The target is a putative DNA-binding protein of the MmcQ/YjbR family, from Rhodobacterales.

Target: MARPPFRQPDQPVAIDQRKESPHSPFMSRDRVNQICATFPGAEVSDPWGGGHDAWKVCGKMFASMGSVTPGVSVKTDSIETAQMLIDAGVGTKAKYFHRSWINIPLDGDEEELRHRLTVSYDIVRSGLTKKLQNSLPPRGE

Starting binder: QEERRRREEEREEEEEELEELMIMLLQGLEYIIHQARQGNPAEAIIIIIKIIIMIIQFMARRRRRQ

Modelled complex:
């Protein structure tokens, strides 16, 4: 009597189903938007009235999510870095963006996604004038 | 040396601004096509109007800087 019947088999593998379950793109986009909203001075716009989120700091874009291609496009510090990340499987070429940008899938590792968003924000912030940089609180508070 | 670096930074900023506009325009055009393929002509027309407004605003900003 010590054996439960759970080895019986009409039980689907719940773990695999979680990974393969359909999930809403809104939930994945919401996660990116929640992260970006924490960056000092970050503002989002949707110039197309739906399906697009353009994140900017002081008018300079650091993240973009479009309506057609899934993923978030973020800036890296060089064309070489972008290519290295693509070769490593972190992302793909960012459509329409400079070659230093990559597109990262939204259904991947959240820690990597958060890191890439943070790096992009820091790169773009560091390119602002000193006056603009000093007008913003430091990131990480 | 610092003057040359500052002029290079200004050029880089101008190139980035133009690049961002082009990205936004291309994304808008892509979205128009997407809405049209989904059978949403009213949405496609709205996006066309928003593109026109965006271009007008960009040109107005350039005239003020010149």
């Amino acid at each position: 009597m010590a054996r439960p019947p759970f080895r019986q088999p009409d039980q689907p593998v719940a773990i695999d189903q979680r990974k393969e379950s359909p999930h809403s793109p809104f939930m994945s986009r919401d996660r990116v938007n929640q992260i970006c909203a924490t960056f000092p001075g970050a503002e989002v716009s949707d110039p197309w009235g739906g399906g697009h989120d353009a994140w900017k700091v002081c008018g300079k874009m650091f993240a973009s999510m479009g309506s057609v291609t899934p993923g978030v496009s973020v800036k890296t510090d060089s064309i070489e870095t972008a290519q290295m990340l693509i070769d490593a499987g972190v992302g793909t070429k960012a459509k329409y963006f400079h070659r230093s940008w990559i597109n990262i899938p939204l259904d991947g590792d959240e820690e990597e996604l958060r890191h890439r968003l943070t790096v992009s924000y820091d790169i773009v912030r560091s390119g602002l004038t000193k006056k603009l940089q000093n007008s913003l609180p430091p990131r990480g508070e | 040396q610092e003057e040359r670096r500052r002029r290079e930074e200004e050029r880089e900023e101008e190139e980035e601004e133009l690049e961002e506009l082009m990205i936004m325009l291309l994304q808008g055009l892509e979205y128009i096509i997407h809405q049209a393929r989904q059978g949403n002509p009213a949405e496609a027309i709205i996006i066309i109007i928003k593109i026109i407004i965006m271009i007008i605003q960009f040109m107005a900003r350039r005239r003020r800087r010149q």

Every structure and binding outcome here is a computer prediction, not a measurement.

Problem. In the binder's first helix, Gln27 hydrogen-bonds to target His52 and Ser64, and Gly28 grazes target Trp48, against which Ile51 of the second helix packs. Is Q27N+G28Q+I51M predicted to harm or help the complex?

Solution. Harm it, and no reliable pose emerges. Asparagine may fall short of glutamine's partners, or the new Gln28 may crowd Trp48. The starting binder remains the working design.

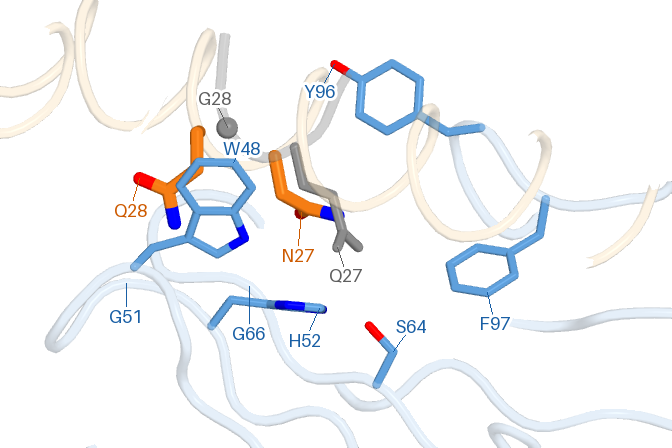
Q27N and G28Q near target Trp48, His52 and Ser64, with old side chains gray, new ones orange and target residues blue. Here and below, any dashes link polar atoms that lie close in one sampled model; the discussion ignores those that don't recur across predictions.

Problem. Binder Glu20 hydrogen-bonds to the backbone of target Met61, Leu26 rests on target Tyr96, and Glu30 bonds to target Lys95 and Tyr96. How would E20R+L26M+E30D change the modelled interaction?

Solution. It would weaken it, leaving the pose uncertain. Arginine may be repelled by nearby target Lys60, although the changes cannot be separated.

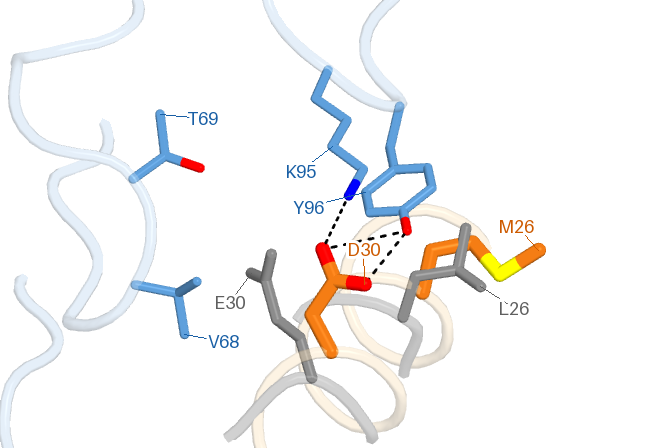
E30D and L26M beside target Val68, Lys95 and Tyr96.

Problem. Binder Glu17 only brushes target Lys60. Suppose E17D were introduced. What would happen to predicted binding?

Solution. Probably little. Asp17 forms a salt bridge with Lys60, but an exposed ion pair competes with water and may add little. The change is not kept.

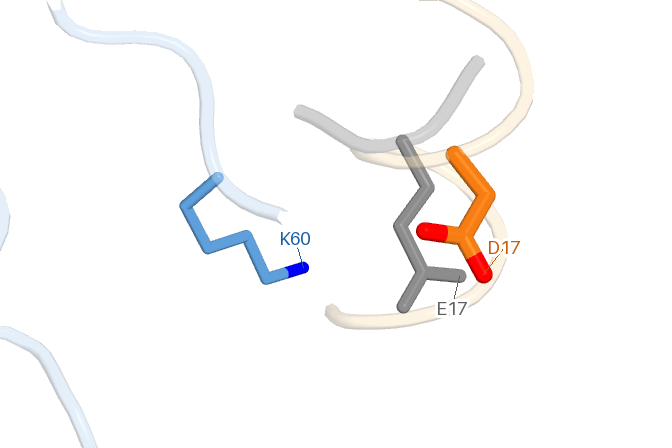
E17D beside target Lys60.

Problem. Binder Met24 lies against target Pro47, His52 and Met61. True or false: M24L changes predicted binding very little.

Solution. True. Leucine retains only the Met61 contact, suggesting that the others are dispensable. The working design stays as it is.

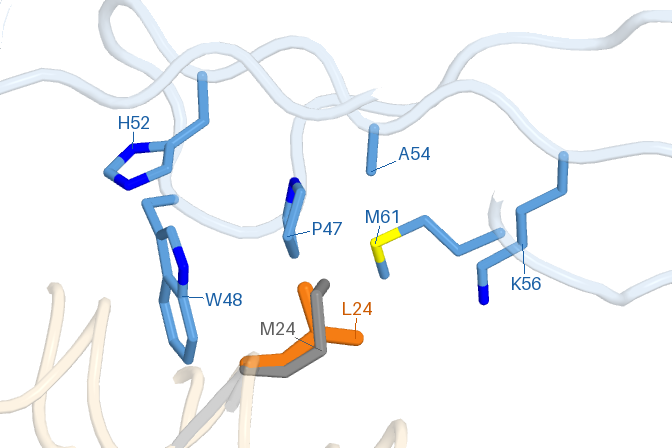
M24L among target Pro47, His52 and Met61.

Problem. Binder Glu19 skims target His98, and Leu26 packs against target Tyr96. Is E19Q+L26P expected to be harmful or helpful?

Solution. Neither, and it is set aside. Gln19 has no lasting contact, while Pro26 still meets Tyr96. Proline usually strains a helix, a cost this result does not show.

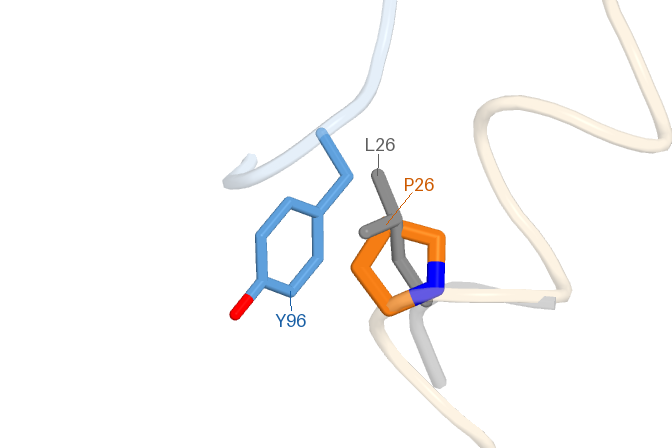
L26P against target Tyr96.

Problem. Return to binder Glu17, at the fringe of target Lys60. How would E17A change the modelled interaction?

Solution. It likely wouldn't, and it is not adopted. Alanine makes no stable contact, and binder Glu30 loses its hydrogen bond to target Tyr96. Position 17 seems to matter little here.

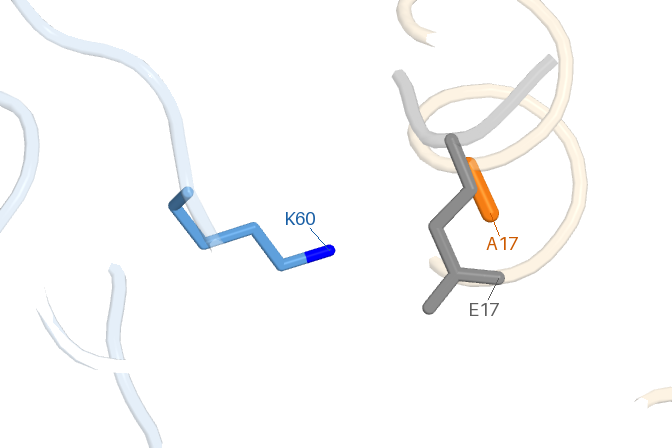
E17A near target Lys60.

Problem. Binder Glu30 pairs with target Lys95, hydrogen-bonds to Tyr96 and leans on Val68. Suppose E30R were introduced. What would happen to predicted binding?

Solution. It would probably weaken, and no dependable pose is found. Replacing a salt bridge with a positive charge facing Lys95 is the likely cause.

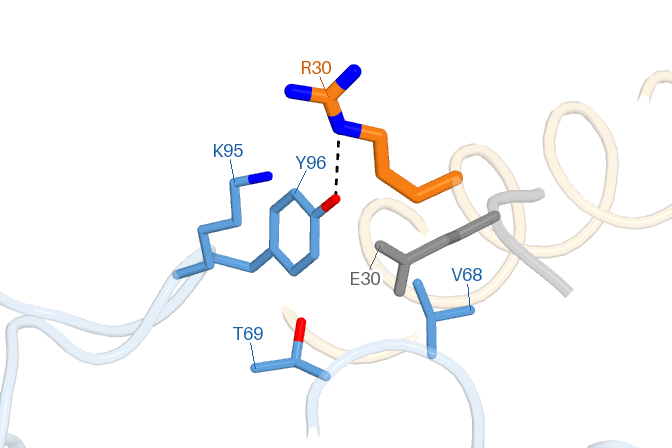
E30R near target Val68, Lys95 and Tyr96.

Problem. Binder Glu20 holds the backbone of target Met61, Glu30 engages target Lys95 and Tyr96, and His34 touches target Val68. True or false: E20Q+E30D+H34Q changes predicted binding very little.

Solution. False; it improves, and this mutant becomes the working design. Asp30 and Gln34 preserve the old contacts, Gln20 moves onto target Lys60, and binder Lys50 gains a hydrogen bond to the backbone of target Trp48. No change can be credited alone, but aspartate evidently can serve at position 30.

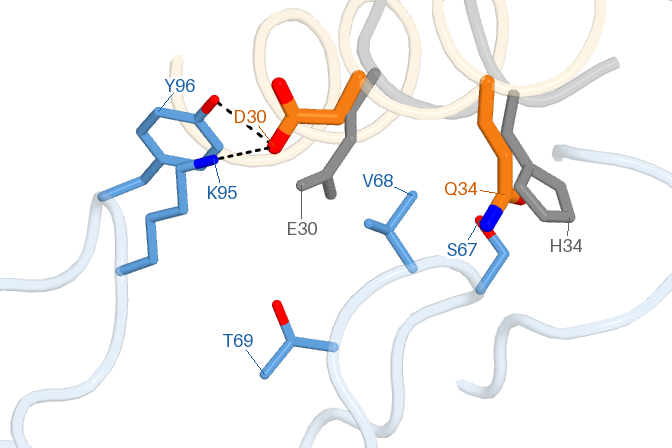
E30D and H34Q near target Val68, Lys95 and Tyr96.

Problem. Binder Glu19 lies at the edge of target His98, Gln20 rests on target Lys60, and Lys50 holds target Trp48. Is E19A+Q20R+K50R predicted to be harmful or helpful?

Solution. Very harmful, with no trustworthy pose. Both mutants carrying Arg20 have lost ground, which fits repulsion from Lys60 without proving it.

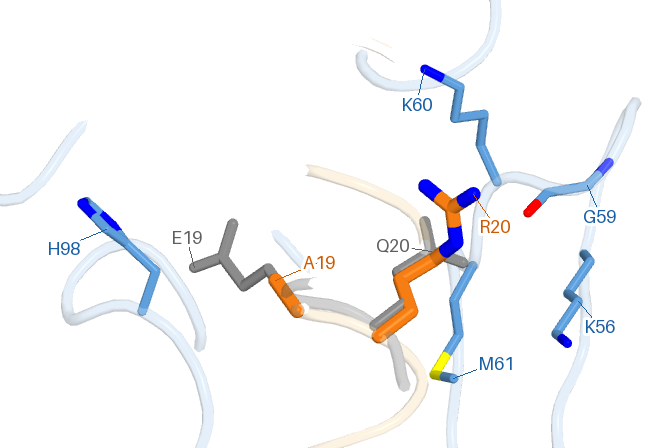
Q20R and E19A near target Lys60, Met61 and His98.

Problem. Binder Ile23 packs against target Tyr96 and Phe97. How would I23G change the modelled interaction?

Solution. It would strengthen it, and the change is kept. Glycine hardly reaches either ring, but binder Gln20 now bonds to the backbone of target Met61, Glu19 settles on target His98, and Glu16 switches from target Lys60 to Lys75. Some contacts are lost, including binder Lys50's hydrogen bond. Removing bulk may let the helix seat better.

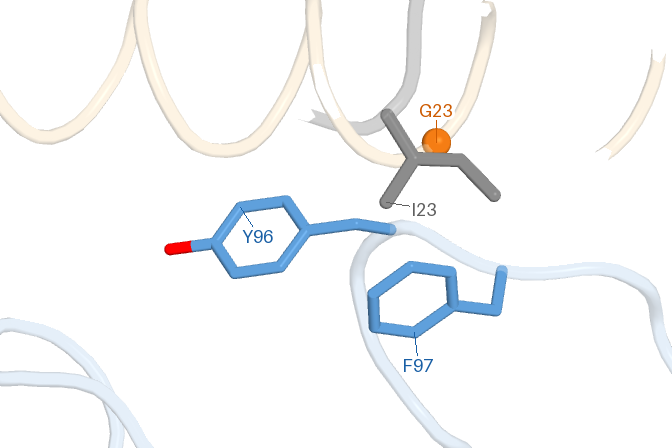
I23G beside target Tyr96 and Phe97.

Problem. Binder Met54, in the second helix, touches target Trp48. Suppose M54F were introduced. What would happen to predicted binding?

Solution. It would weaken sharply. Phe54 still meets Trp48, but binder Gln27 loses a hydrogen bond to that tryptophan, and Met24 trades packing against it for a backbone bond. The rigid ring seems to disturb a fit that flexible methionine allows.

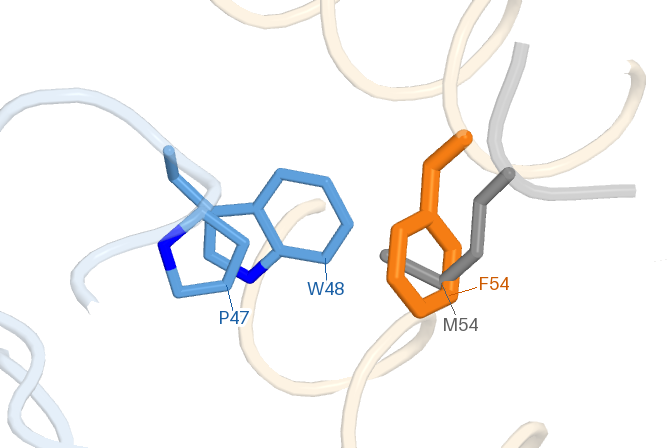
M54F beside target Pro47 and Trp48.

Problem. Binder Glu17 grazes target Lys60, Glu43 has no regular partner, and Lys50 lies on target Trp48. True or false: E17D+E43Q+K50R changes predicted binding very little.

Solution. True, so the working design stands. Asp17 pairs with Lys60, while Gln43 and Arg50 hydrogen-bond to the target backbone at Trp48 and Pro47, respectively. These bonds may merely replace bonds to water.

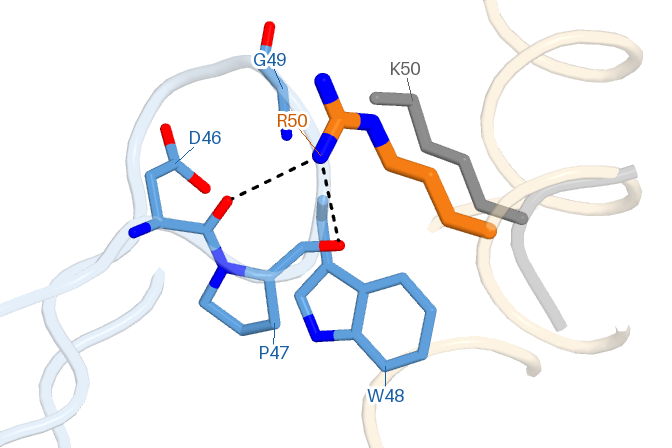
K50R beside target Pro47 and Trp48.

Problem. Binder Glu13 forms a salt bridge with target Lys60, Glu17 brushes that lysine, and Met54 touches target Trp48. Is E13Q+E17D+M54F expected to harm or help?

Solution. Harm, and greatly. Gln13 stays against Lys60 and Asp17 takes over the salt bridge, but binder Met24 and Gln27 rearrange around Trp48 as before. Phe54 is the main suspect, since it causes a large loss alone.

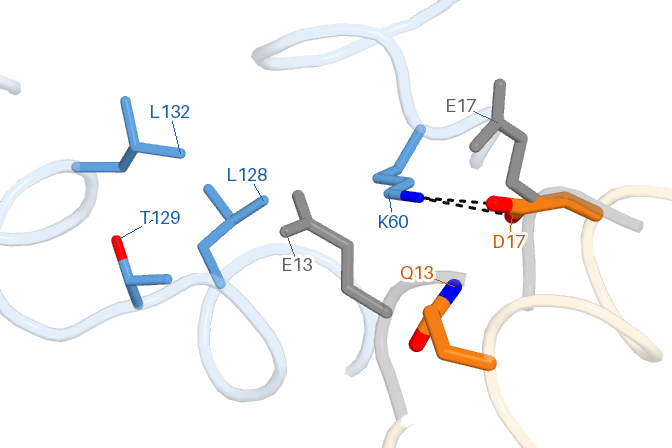
E13Q and E17D near target Lys60 and Thr129.

Problem. Again take binder Glu13, paired with target Lys60, and Glu17, just within its reach. How would E13R+E17D change the modelled interaction?

Solution. It would strengthen it, and both changes carry forward. Arg13 hydrogen-bonds to the backbone of target Gly127 and lies on Thr129, while Asp17 pairs with Lys60. E17D alone was neutral earlier, so arginine's reach to a new patch may matter, perhaps with Asp17 covering the lysine.

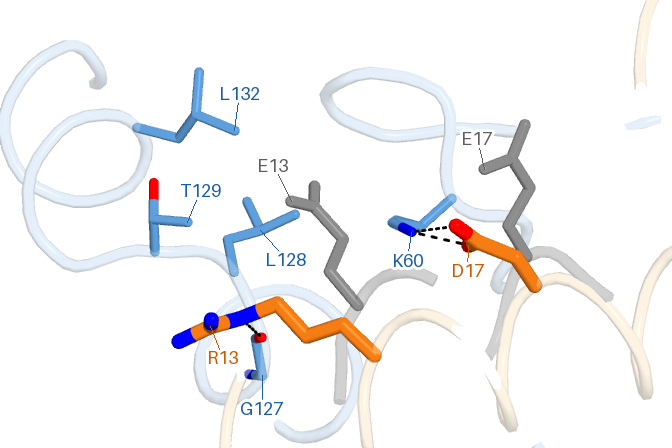
E13R and E17D near target Lys60, Gly127 and Thr129.

Problem. Binder Glu19 rests on target His98, and Met24 on target Pro47, Trp48, Met61 and Phe97; Ala36 and Glu43 have no lasting contacts. Suppose E19D+M24L+A36L+E43Q were introduced. What would happen to predicted binding?

Solution. It would likely improve, making this mutant the working design. Asp19 scarcely meets His98, Leu24 touches only Met61, and Leu36 and Gln43 stay off the target. The contacts do not explain the gain.

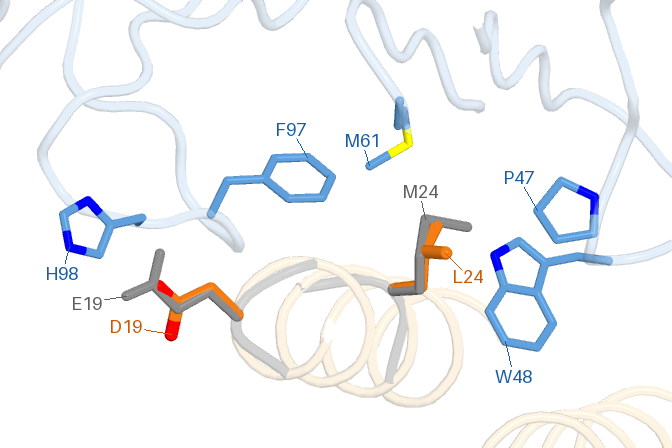
M24L and E19D near target Trp48, Met61 and His98.

Problem. Binder Arg13 touches target Thr129, and Leu26 target Tyr96. Binder Tyr31 packs against target Trp48, His52 and Val68 and bonds to the Gly50 backbone, while Gln34 hydrogen-bonds to target Ser67. True or false: R13Q+L26F+Y31R+Q34M changes predicted binding very little.

Solution. False; it deteriorates badly, and no convincing pose remains. Losing tyrosine's ring could be responsible, as could methionine's inability to replace glutamine's hydrogen bonds, but neither is tested alone.

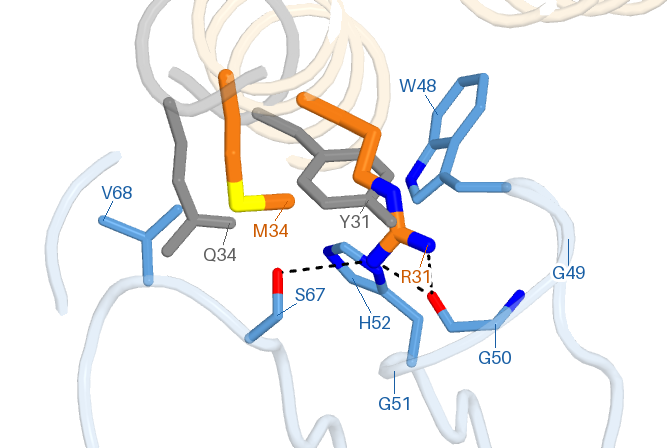
Y31R and Q34M near target Trp48, His52, Ser67 and Val68.

Problem. Binder Gln20 bonds to the backbone of target Met61, and Tyr31 sits among target Trp48, His52 and Val68. Is Q20H+Y31N predicted to be harmful or helpful?

Solution. Severely harmful, again without a settled pose. Asparagine is probably too small to fill tyrosine's place, and histidine may miss the backbone bond. Both mutants lacking Tyr31 suffer large losses, though each carries other changes.

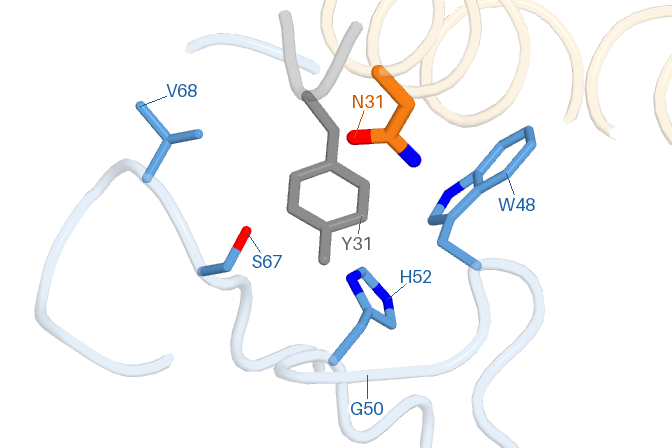
Y31N near target Trp48, Gly50, His52 and Val68.

Problem. Binder Arg13 lies on target Thr129, and Lys50 on target Trp48. How would R13Q+K50R change the modelled interaction?

Solution. It would weaken it. Gln13 only skims the region around Thr129, while Arg50 keeps Trp48 and bonds to the backbone of target Pro47. K50R appeared in a neutral mutant earlier, so losing Arg13 is the likelier cause.

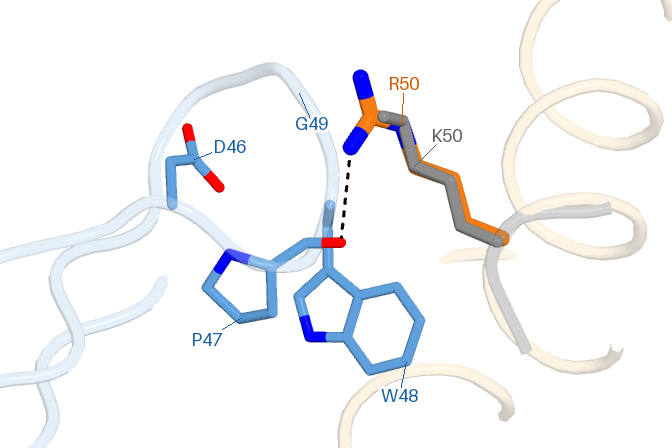
K50R beside target Pro47 and Trp48.

The best design therefore carries E13R+E17D+E19D+E20Q+I23G+M24L+E30D+H34Q+A36L+E43Q. It is predicted to bind far better than the starting binder, with a confidently modelled interface.

Final binder: QEERRRREEEREREEEDLDQLMGLLLQGLDYIIQQLRQGNPAQAIIIIIKIIIMIIQFMARRRRRQ

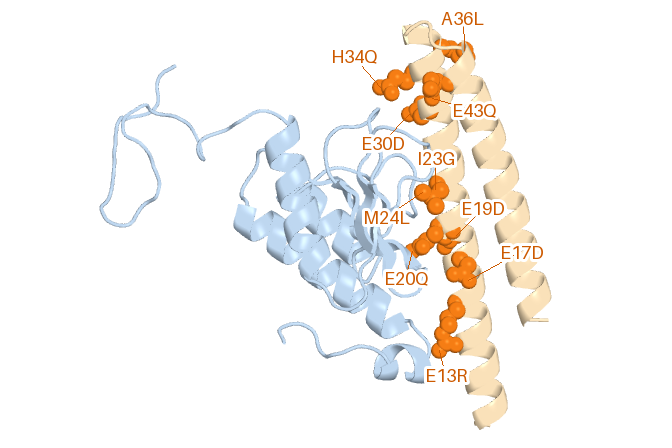
The final complex, with the target pale blue, the binder pale orange and side chains that differ from the start as orange spheres.

What does this target want? The predictions favor a binder that surrounds target Trp48, using Gln27 and Tyr31 from the first helix and Ile47, Lys50, Ile51 and flexible Met54 from the second. Binder position 30 should be acidic to meet target Lys95, with Leu26 on target Tyr96 and only glycine at position 23. Glutamines at 20, 27 and 34 supply hydrogen bonds to the target's Met61 backbone, Ser64 and Ser67, respectively, and leucine suffices at 24. Farther along, the favored arrangement places binder Arg13 on target Thr129, with acidic residues at 16 and 17 facing target Lys75 and Lys60.

The clearest changes to avoid are arginine at 30 and phenylalanine at 54. Arginine at 20 and replacements for Gln27 or Tyr31 also look unfavorable, though only in combination with other changes. Extra polar contacts at the rim do not by themselves promise stronger predicted binding.